# Shaping a minibinder for a DUF115 protein

The surface our binder covers is a patchwork of loops, mixing aromatic rings, charged side chains and exposed backbone. It belongs to a DUF115 domain-containing protein from the TACK group. Nothing here is measured: structures and outcomes alike are computed.

The target: MAQALVEEYRFGRIVIEGKAYERDVIVTPSGVLSPWWRKEGHLLTLEDLEEAAEAQVDCVVIGTGYSGMMEVLDDVVERFRKKGVKVYIADTRKAVEIYNQLVQKGAKVLAAFHLTC

The starting minibinder, 89 residues long: HNSIRRVKAFDYDKGEYVYLEVDKNDKEELIEAFEIVADKLEKKYKGRKREKKVRKFIKEKRKKALELSGDDAVLQIAIVLNYLNPKIQ

A model of the two together, with the target as the first chain:
Amino acid sequence: MAQALVEEYRFGRIVIEGKAYERDVIVTPSGVLSPWWRKEGHLLTLEDLEEAAEAQVDCVVIGTGYSGMMEVLDDVVERFRKKGVKVYIADTRKAVEIYNQLVQKGAKVLAAFHLTC
Amino acid sequence: HNSIRRVKAFDYDKGEYVYLEVDKNDKEELIEAFEIVADKLEKKYKGRKREKKVRKFIKEKRKKALELSGDDAVLQIAIVLNYLNPKIQ
């Protein structure tokens, strides 16, 4: 029932439930999807989230990369806000901290983590 | 000698990792490697929508590559290498 915490993050690598991922990830209450592909590597659109956008969650956390270089289109944020879901966007080092804090408080979280730039 | 670092990036067009090996203690080699990757990145985005943003990004990482040493300088190479090979439509 409780979501797993992120155990470690560094440039290009994230560890969740003892498993290391070196490609981008989407994390939901149901588990981890990796590799996560985007049509453009520097841009996040609603299409890139596919069925994960329909996850029943309290909040969304978007990690925009180690250097924060991934752009998030406004449509992504608006989609969730219309559903009453709060959206957090930060570079991935900060996004992981936010994700863990939310999960520790018992929130159901959809997270999208870009692991490199 | 454990000074060799293997920098990697996923090449989305090939569907495989590409690698670059550098000696973290050889500053001249580190700067040369950085500039080879930076040149490729600049050429890839020349005339594209993101060109200005990419040039600014390279400038920032070049400054860090010049100022830092060891693993911190190697990280700057890894950052620009990974930016080079995203899938572009």

Each mutant is built on, and compared with, the best design so far, called the template. Residues belong to the binder unless assigned to the target.

## Glutamate in place of Lys59, Asp71 and Pro86

Pro86, in helix 3, rests against target His42, while Lys59 (helix 2) and Asp71 (helix 3) make no lasting contact. Does this mutant show enhanced predicted affinity?

Prediction: Yes, greatly enhanced, and it becomes the template. Glu86 lies against target Gly41 and His42. The other new glutamates stay off the interface, but we cannot divide the credit among simultaneous mutations.

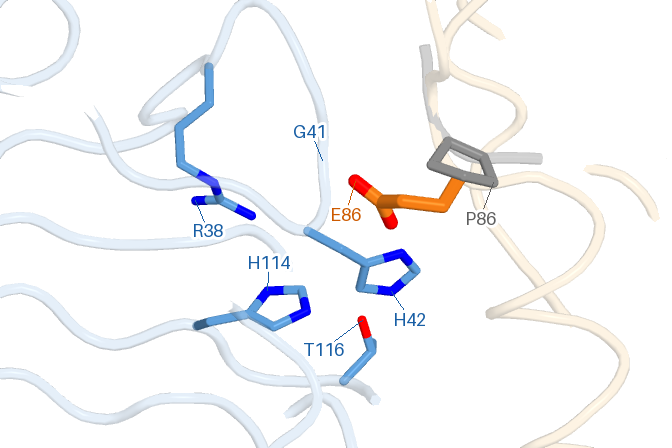
Glutamate (orange) in place of Pro86 (gray), with target Gly41, His42 and Thr116 (blue). Dashes in these pictures mark polar contacts in a single prediction; the text follows the consensus of the predictions, so the two can differ.

## Arginine in place of Tyr12, tyrosine in place of Leu81, asparagine in place of Ile88

Loop residue Tyr12 leans on target Trp37; Leu81 (helix 3) and Ile88 (terminal loop) have no steady partner. Our budget covers only predicted improvements, so does this mutant qualify?

Prediction: It qualifies; modelled binding goes up, and all three mutations join the template. Arg12 keeps the tryptophan contact and hydrogen-bonds to the target backbone at Arg38 and Lys39. Asn88 bonds to that backbone at Lys39 and Gly41, and also meets target Glu40 and His42. Tyr81 finds no partner. Satisfying exposed backbone groups plausibly explains the gain.

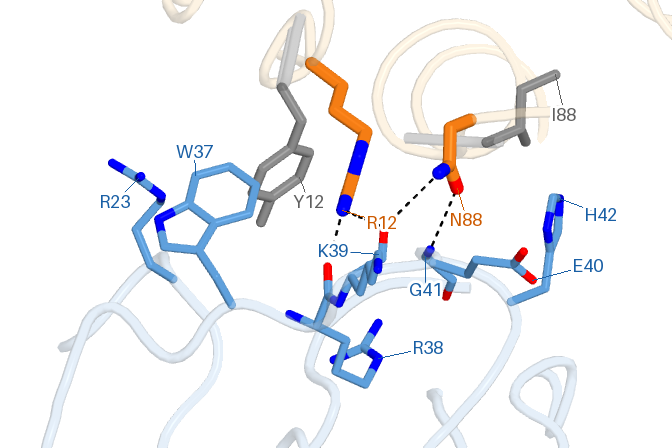
Arginine in place of Tyr12 and asparagine in place of Ile88, with target Trp37 through His42.

## Aspartate in place of Tyr17

Tyr17, on strand 2, grazes target Glu22 and Arg23. What is your verdict on aspartate: a help, a hindrance, or neither?

Prediction: A hindrance. Asp17 forms a salt bridge with target Arg23, but Asn88 loses contacts with target Glu40, Gly41 and His42, which may outweigh it.

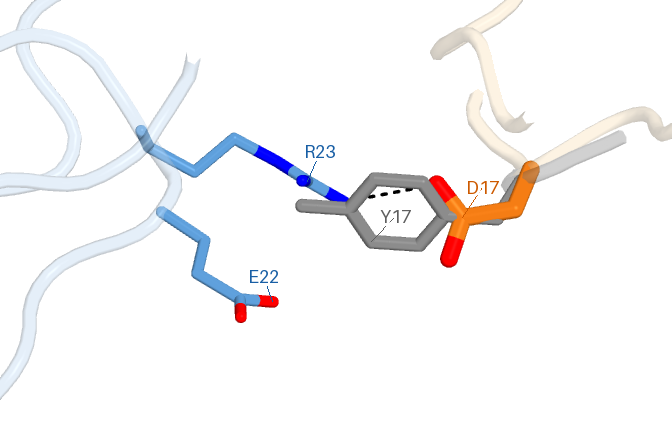
Aspartate in place of Tyr17, with target Glu22 and Arg23.

## Histidine in place of Lys8, glutamate in place of Lys53, aspartate in place of Asn88

Lys8 (strand 1) forms a salt bridge with target Glu22, Lys53 (helix 2) touches target Met69, and Asn88 holds the target backbone. Is computed affinity enhanced?

Prediction: No, greatly diminished, with no reliable bound arrangement. Histidine probably weakens the salt bridge, and aspartate lacks asparagine's side-chain hydrogen-bond donor, though neither is tested alone.

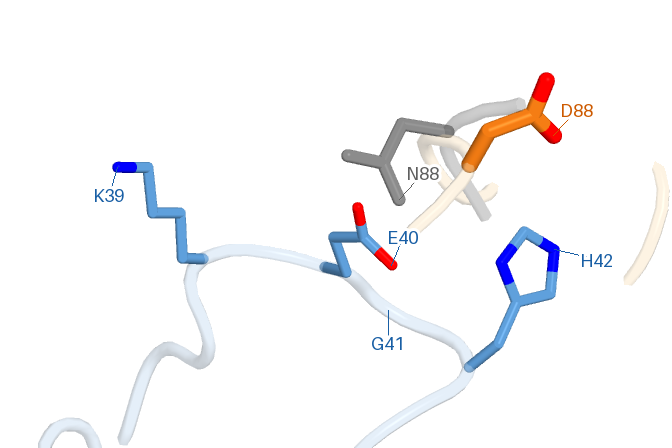
Aspartate in place of Asn88, overlaid on the template's pose, with target Lys39 through His42.

## Leucine in place of Lys53, serine in place of Tyr83, glutamate in place of Asn88

Tyr83, in helix 3, nestles against target His42, Met69 and Cys117. Lys53 shares that methionine, and Asn88 bonds to target backbone. Does this mutant earn a place in our budget?

Prediction: It doesn't; expected binding falls steeply, and the binder's placement is uncertain. Losing both a large ring and an amide donor is a plausible cause.

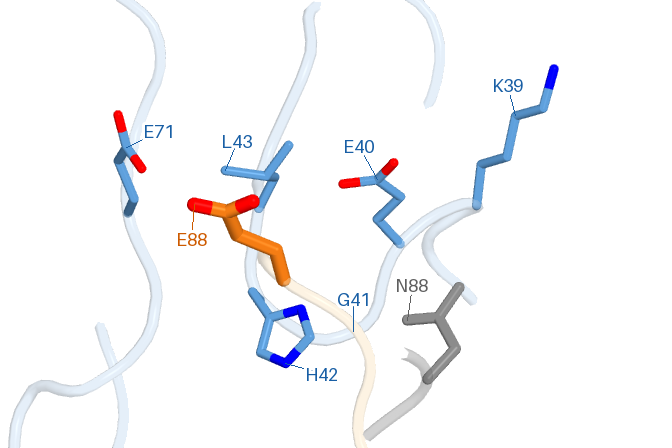
Glutamate in place of Asn88, overlaid on the template's pose, with target Lys39 through Leu43.

## Asparagine in place of Glu86

Glu86 now hydrogen-bonds to target Thr116 but sits near the like charge of target Asp24. Would a neutral amide help, hinder, or do neither?

Prediction: It hinders, severely. Asn86 bonds to target Gly41 and His42 instead, and Tyr45 leaves that histidine. Perhaps glutamate's longer reach to the threonine outweighs any repulsion.

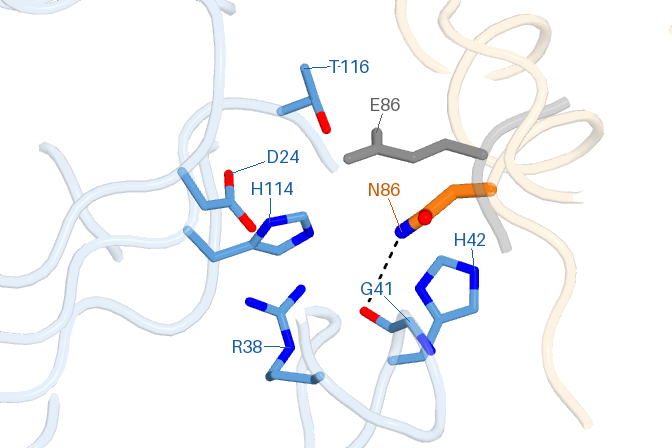
Asparagine in place of Glu86, with target Asp24, Gly41, His42 and Thr116.

## Proline in place of Glu86 and Lys87, isoleucine in place of Asn88

Loop residue Lys87 contacts target Gly41, His42 and His114, while its two neighbours bond to target Thr116 and backbone. Does modelled affinity rise?

Prediction: No, it drops sharply. Pro86 only brushes target His42, and Pro87 and Ile88 disengage. None of these side chains can hydrogen-bond, which likely releases the segment.

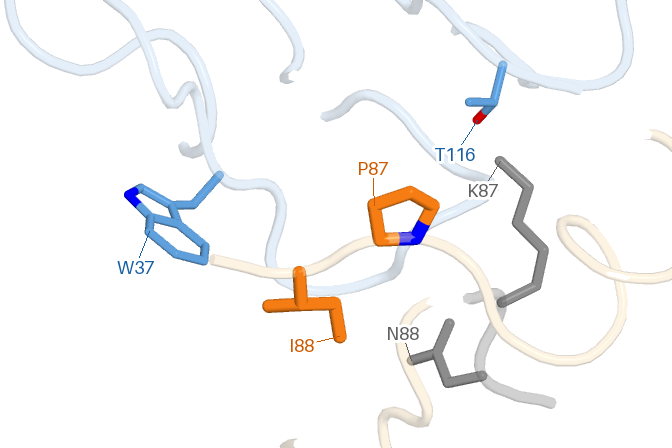
Proline in place of Lys87 and isoleucine in place of Asn88, the template overlaid on the new pose, with target Trp37 and Thr116.

## Methionine in place of Arg50, phenylalanine in place of Leu75, arginine in place of Lys87

Loop residue Arg50 pairs with target Glu40 and, like Lys87, touches target His42. Leu75 (helix 3) sits against target Phe11 and Tyr66. Is this mutant worth funding?

Prediction: It isn't; computed binding goes far down, and no trustworthy complex emerges. A lost salt bridge or crowding by larger side chains could be responsible.

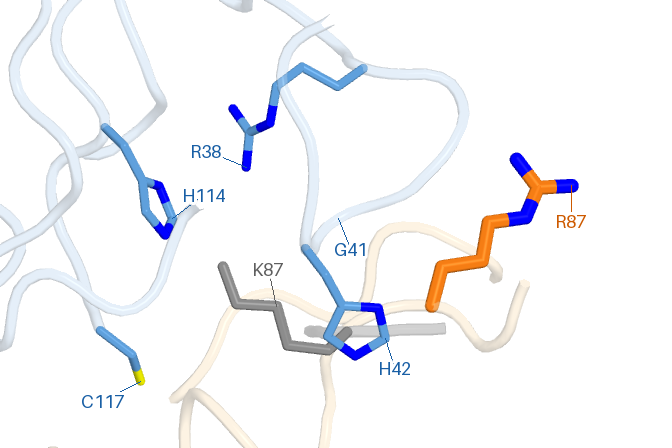
Arginine in place of Lys87, overlaid on the template's pose, with target Arg38, His42 and His114.

## Methionine in place of Lys87

Lys87 hydrogen-bonds to target Gly41 and His114, but brings positive charge close to target Arg38. Is methionine a help, a hindrance, or neither?

Prediction: Neither, really, so the template stands. Met87 lies against target Gly41, His42 and His114. Relieved repulsion may offset the lost hydrogen bonds.

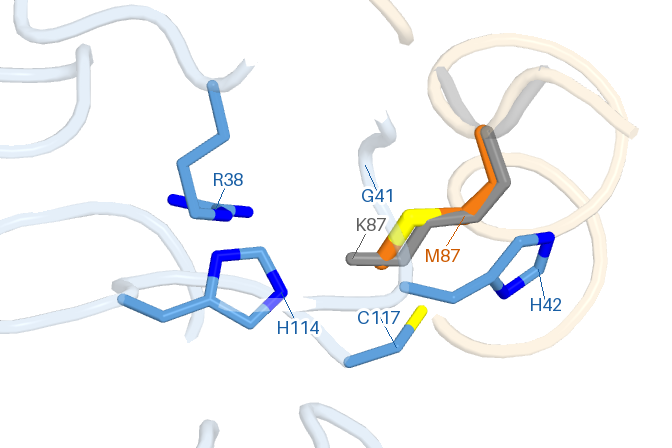
Methionine in place of Lys87, with target Arg38, Gly41, His42 and His114.

## Asparagine in place of Phe10, lysine in place of Tyr45, glutamine in place of Glu86

Phe10 (strand 1) covers target Arg23 and Trp37, Tyr45 (helix 1) bonds to target His42, and Glu86 to target Thr116. Should we expect enhanced affinity?

Prediction: No, much diminished, with no dependable structure to inspect. Lost aromatic packing is a reasonable suspect, but no single mutation can be blamed.

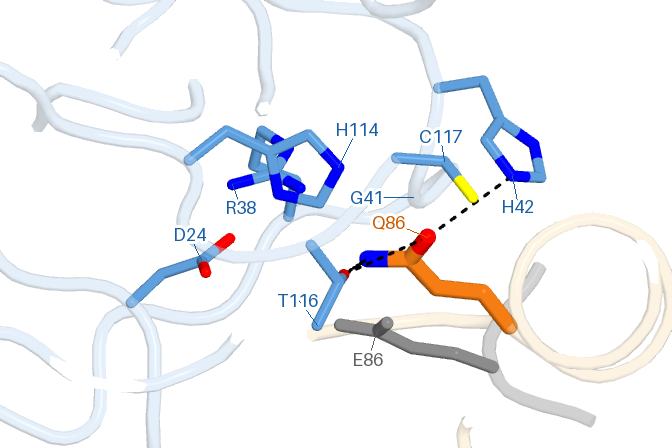
Glutamine in place of Glu86, with target Asp24, His42 and Thr116.

## Leucine in place of Ile79

Ile79, in helix 3, presses on target Phe11 and Tyr66. If we pay only for predicted gains, does its isomer qualify?

Prediction: It doesn't; modelled binding falls heavily. Leu79 touches the same rings, while Tyr45 parts from target His42. The contacts do not explain so large a loss; side-chain shape may matter.

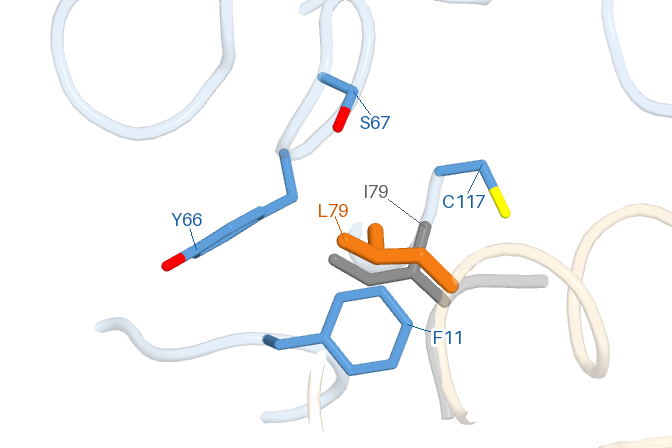
Leucine in place of Ile79, with target Phe11 and Tyr66.

## Alanine in place of Leu75

Leu75 also covers target Phe11 and Tyr66. How do you judge alanine: help, hindrance, or neither?

Prediction: A major hindrance. Ala75 holds neither ring, and Lys61 and Asn82 lose target Ser67 and Thr116, respectively. A methyl group seems too small for this hydrophobic patch.

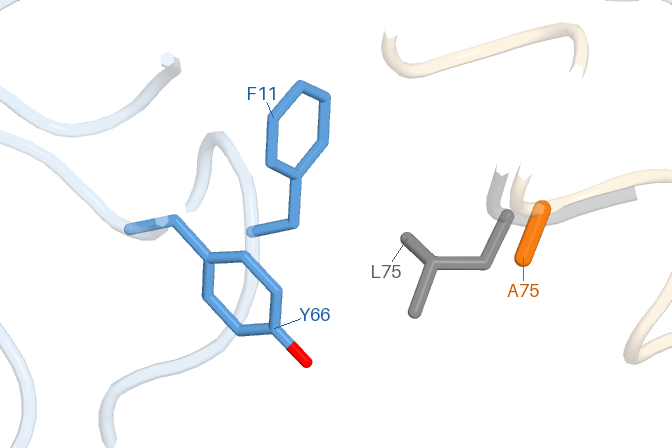
Alanine in place of Leu75, with target Phe11 and Tyr66.

## Tyrosine in place of Arg12, glutamate in place of Leu75 and Ala78

Arg12 engages target Trp37 and nearby backbone, Leu75 covers the aromatic patch, and Ala78 (helix 3) skims target Phe11. Is predicted affinity enhanced?

Prediction: No, greatly diminished. Tyr12 keeps the tryptophan but not the backbone bonds, Glu75 scarcely reaches target Tyr66, and Glu78 meets target Phe11. Both the missing bonds and charge against nonpolar rings may contribute.

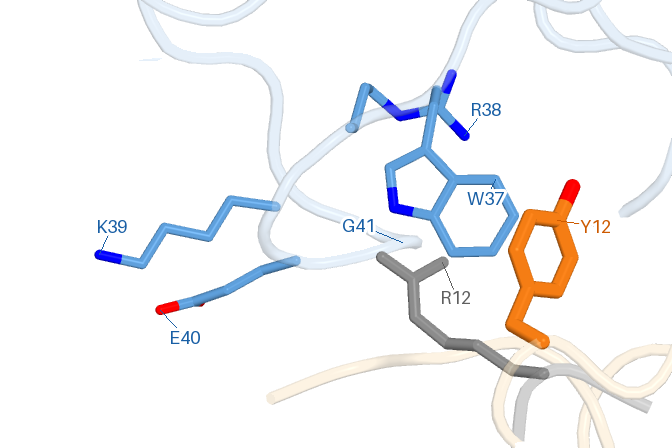
Tyrosine in place of Arg12, with target Trp37, Arg38 and Lys39.

## Serine in place of Glu29, proline in place of Lys87, alanine in place of Asn88

Glu29 (helix 1) has no lasting target contact, whereas Lys87 and Asn88 grip the loop around target Gly41. Does this mutant merit our money?

Prediction: It doesn't; expected binding plunges. Pro87 and Ala88 merely graze that loop. Gln89 picks up target Lys39, apparently too little to replace the lost hydrogen bonds.

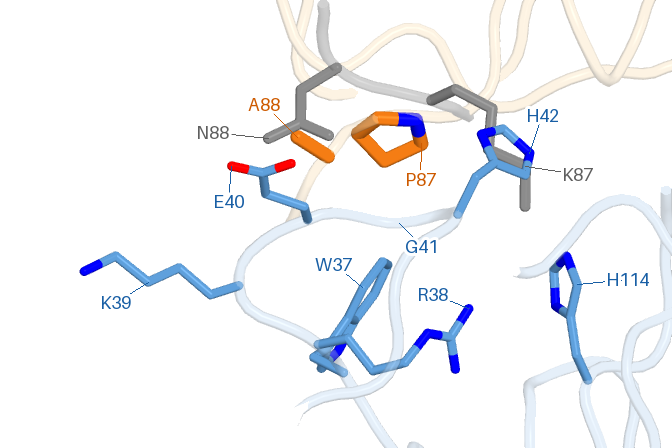
Proline in place of Lys87 and alanine in place of Asn88, with target Trp37 through His42.

## Serine in place of Lys87

Lys87 still reaches target Gly41, His42 and His114, close to target Arg38. Could you give your verdict on serine: help, hindrance, or neither?

Prediction: A help, and this becomes the template. Ser87 and the backbone of Tyr83 hydrogen-bond to target His42, which Tyr45 and Asn88 release. Since methionine also removes the charge without a gain, serine's small size or hydroxyl probably matters.

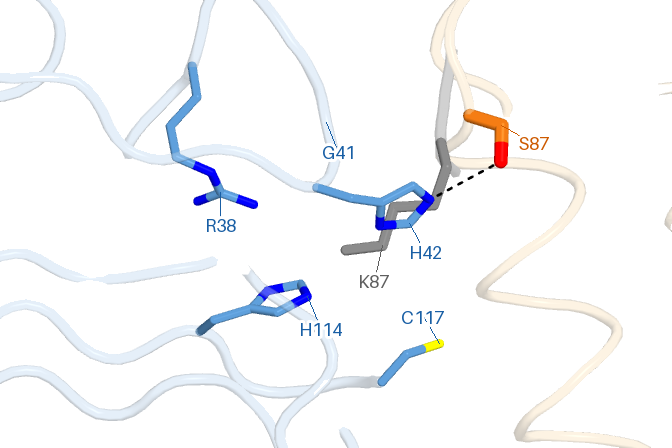
Serine in place of Lys87, with target Arg38, His42 and His114.

## Methionine in place of Lys8, lysine in place of Arg12, leucine in place of Asn82

Lys8 pairs with target Glu22, Arg12 holds target Trp37 and nearby backbone, and Asn82 (helix 3) touches target Phe11 and Thr116. Does computed affinity exceed the template's?

Prediction: No, it is far lower, and the binder finds no convincing position. The lost salt bridge and arginine's missing donors may both contribute.

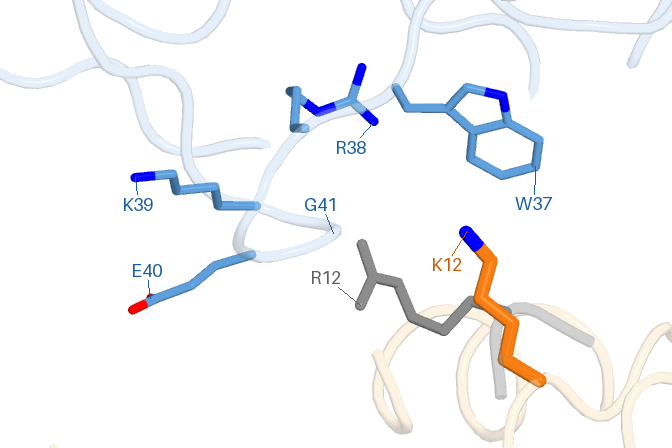
Lysine in place of Arg12, overlaid on the template's pose, with target Trp37, Arg38 and Lys39.

## What does this target want?

The best design carries Arg12, Glu59, Glu71, Tyr81, Glu86, Ser87 and Asn88, and is predicted to be far better than the start: HNSIRRVKAFDRDKGEYVYLEVDKNDKEELIEAFEIVADKLEKKYKGRKREKKVRKFIEEKRKKALELSGEDAVLQIAIVYNYLNESNQ

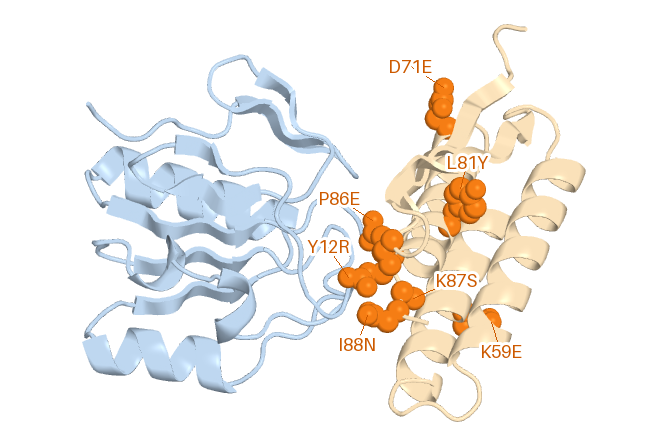
The final complex, target pale blue and binder pale orange, with side chains that differ from the start as orange spheres.

Over target Phe11 and Tyr66, the predictions favor closely fitted aliphatic side chains, Leu75 and Ile79. Shrinking the first or shifting the branch of the second is costly.

Along target Trp37 through His42, they favor hydrogen bonding: a small, polar Ser87, plus Arg12 and Asn88, whose separate contributions remain unresolved. Nearby, Glu86 reaches target Thr116 and is preferred to asparagine.

They also favor keeping aromatic Phe10 and Tyr83 and positively charged Lys8 and Arg50, though that evidence comes only from combined mutations. They disfavor stripping polar groups from positions 86 to 88 together, or gaining a peripheral salt bridge while loosening the hold on the target's backbone.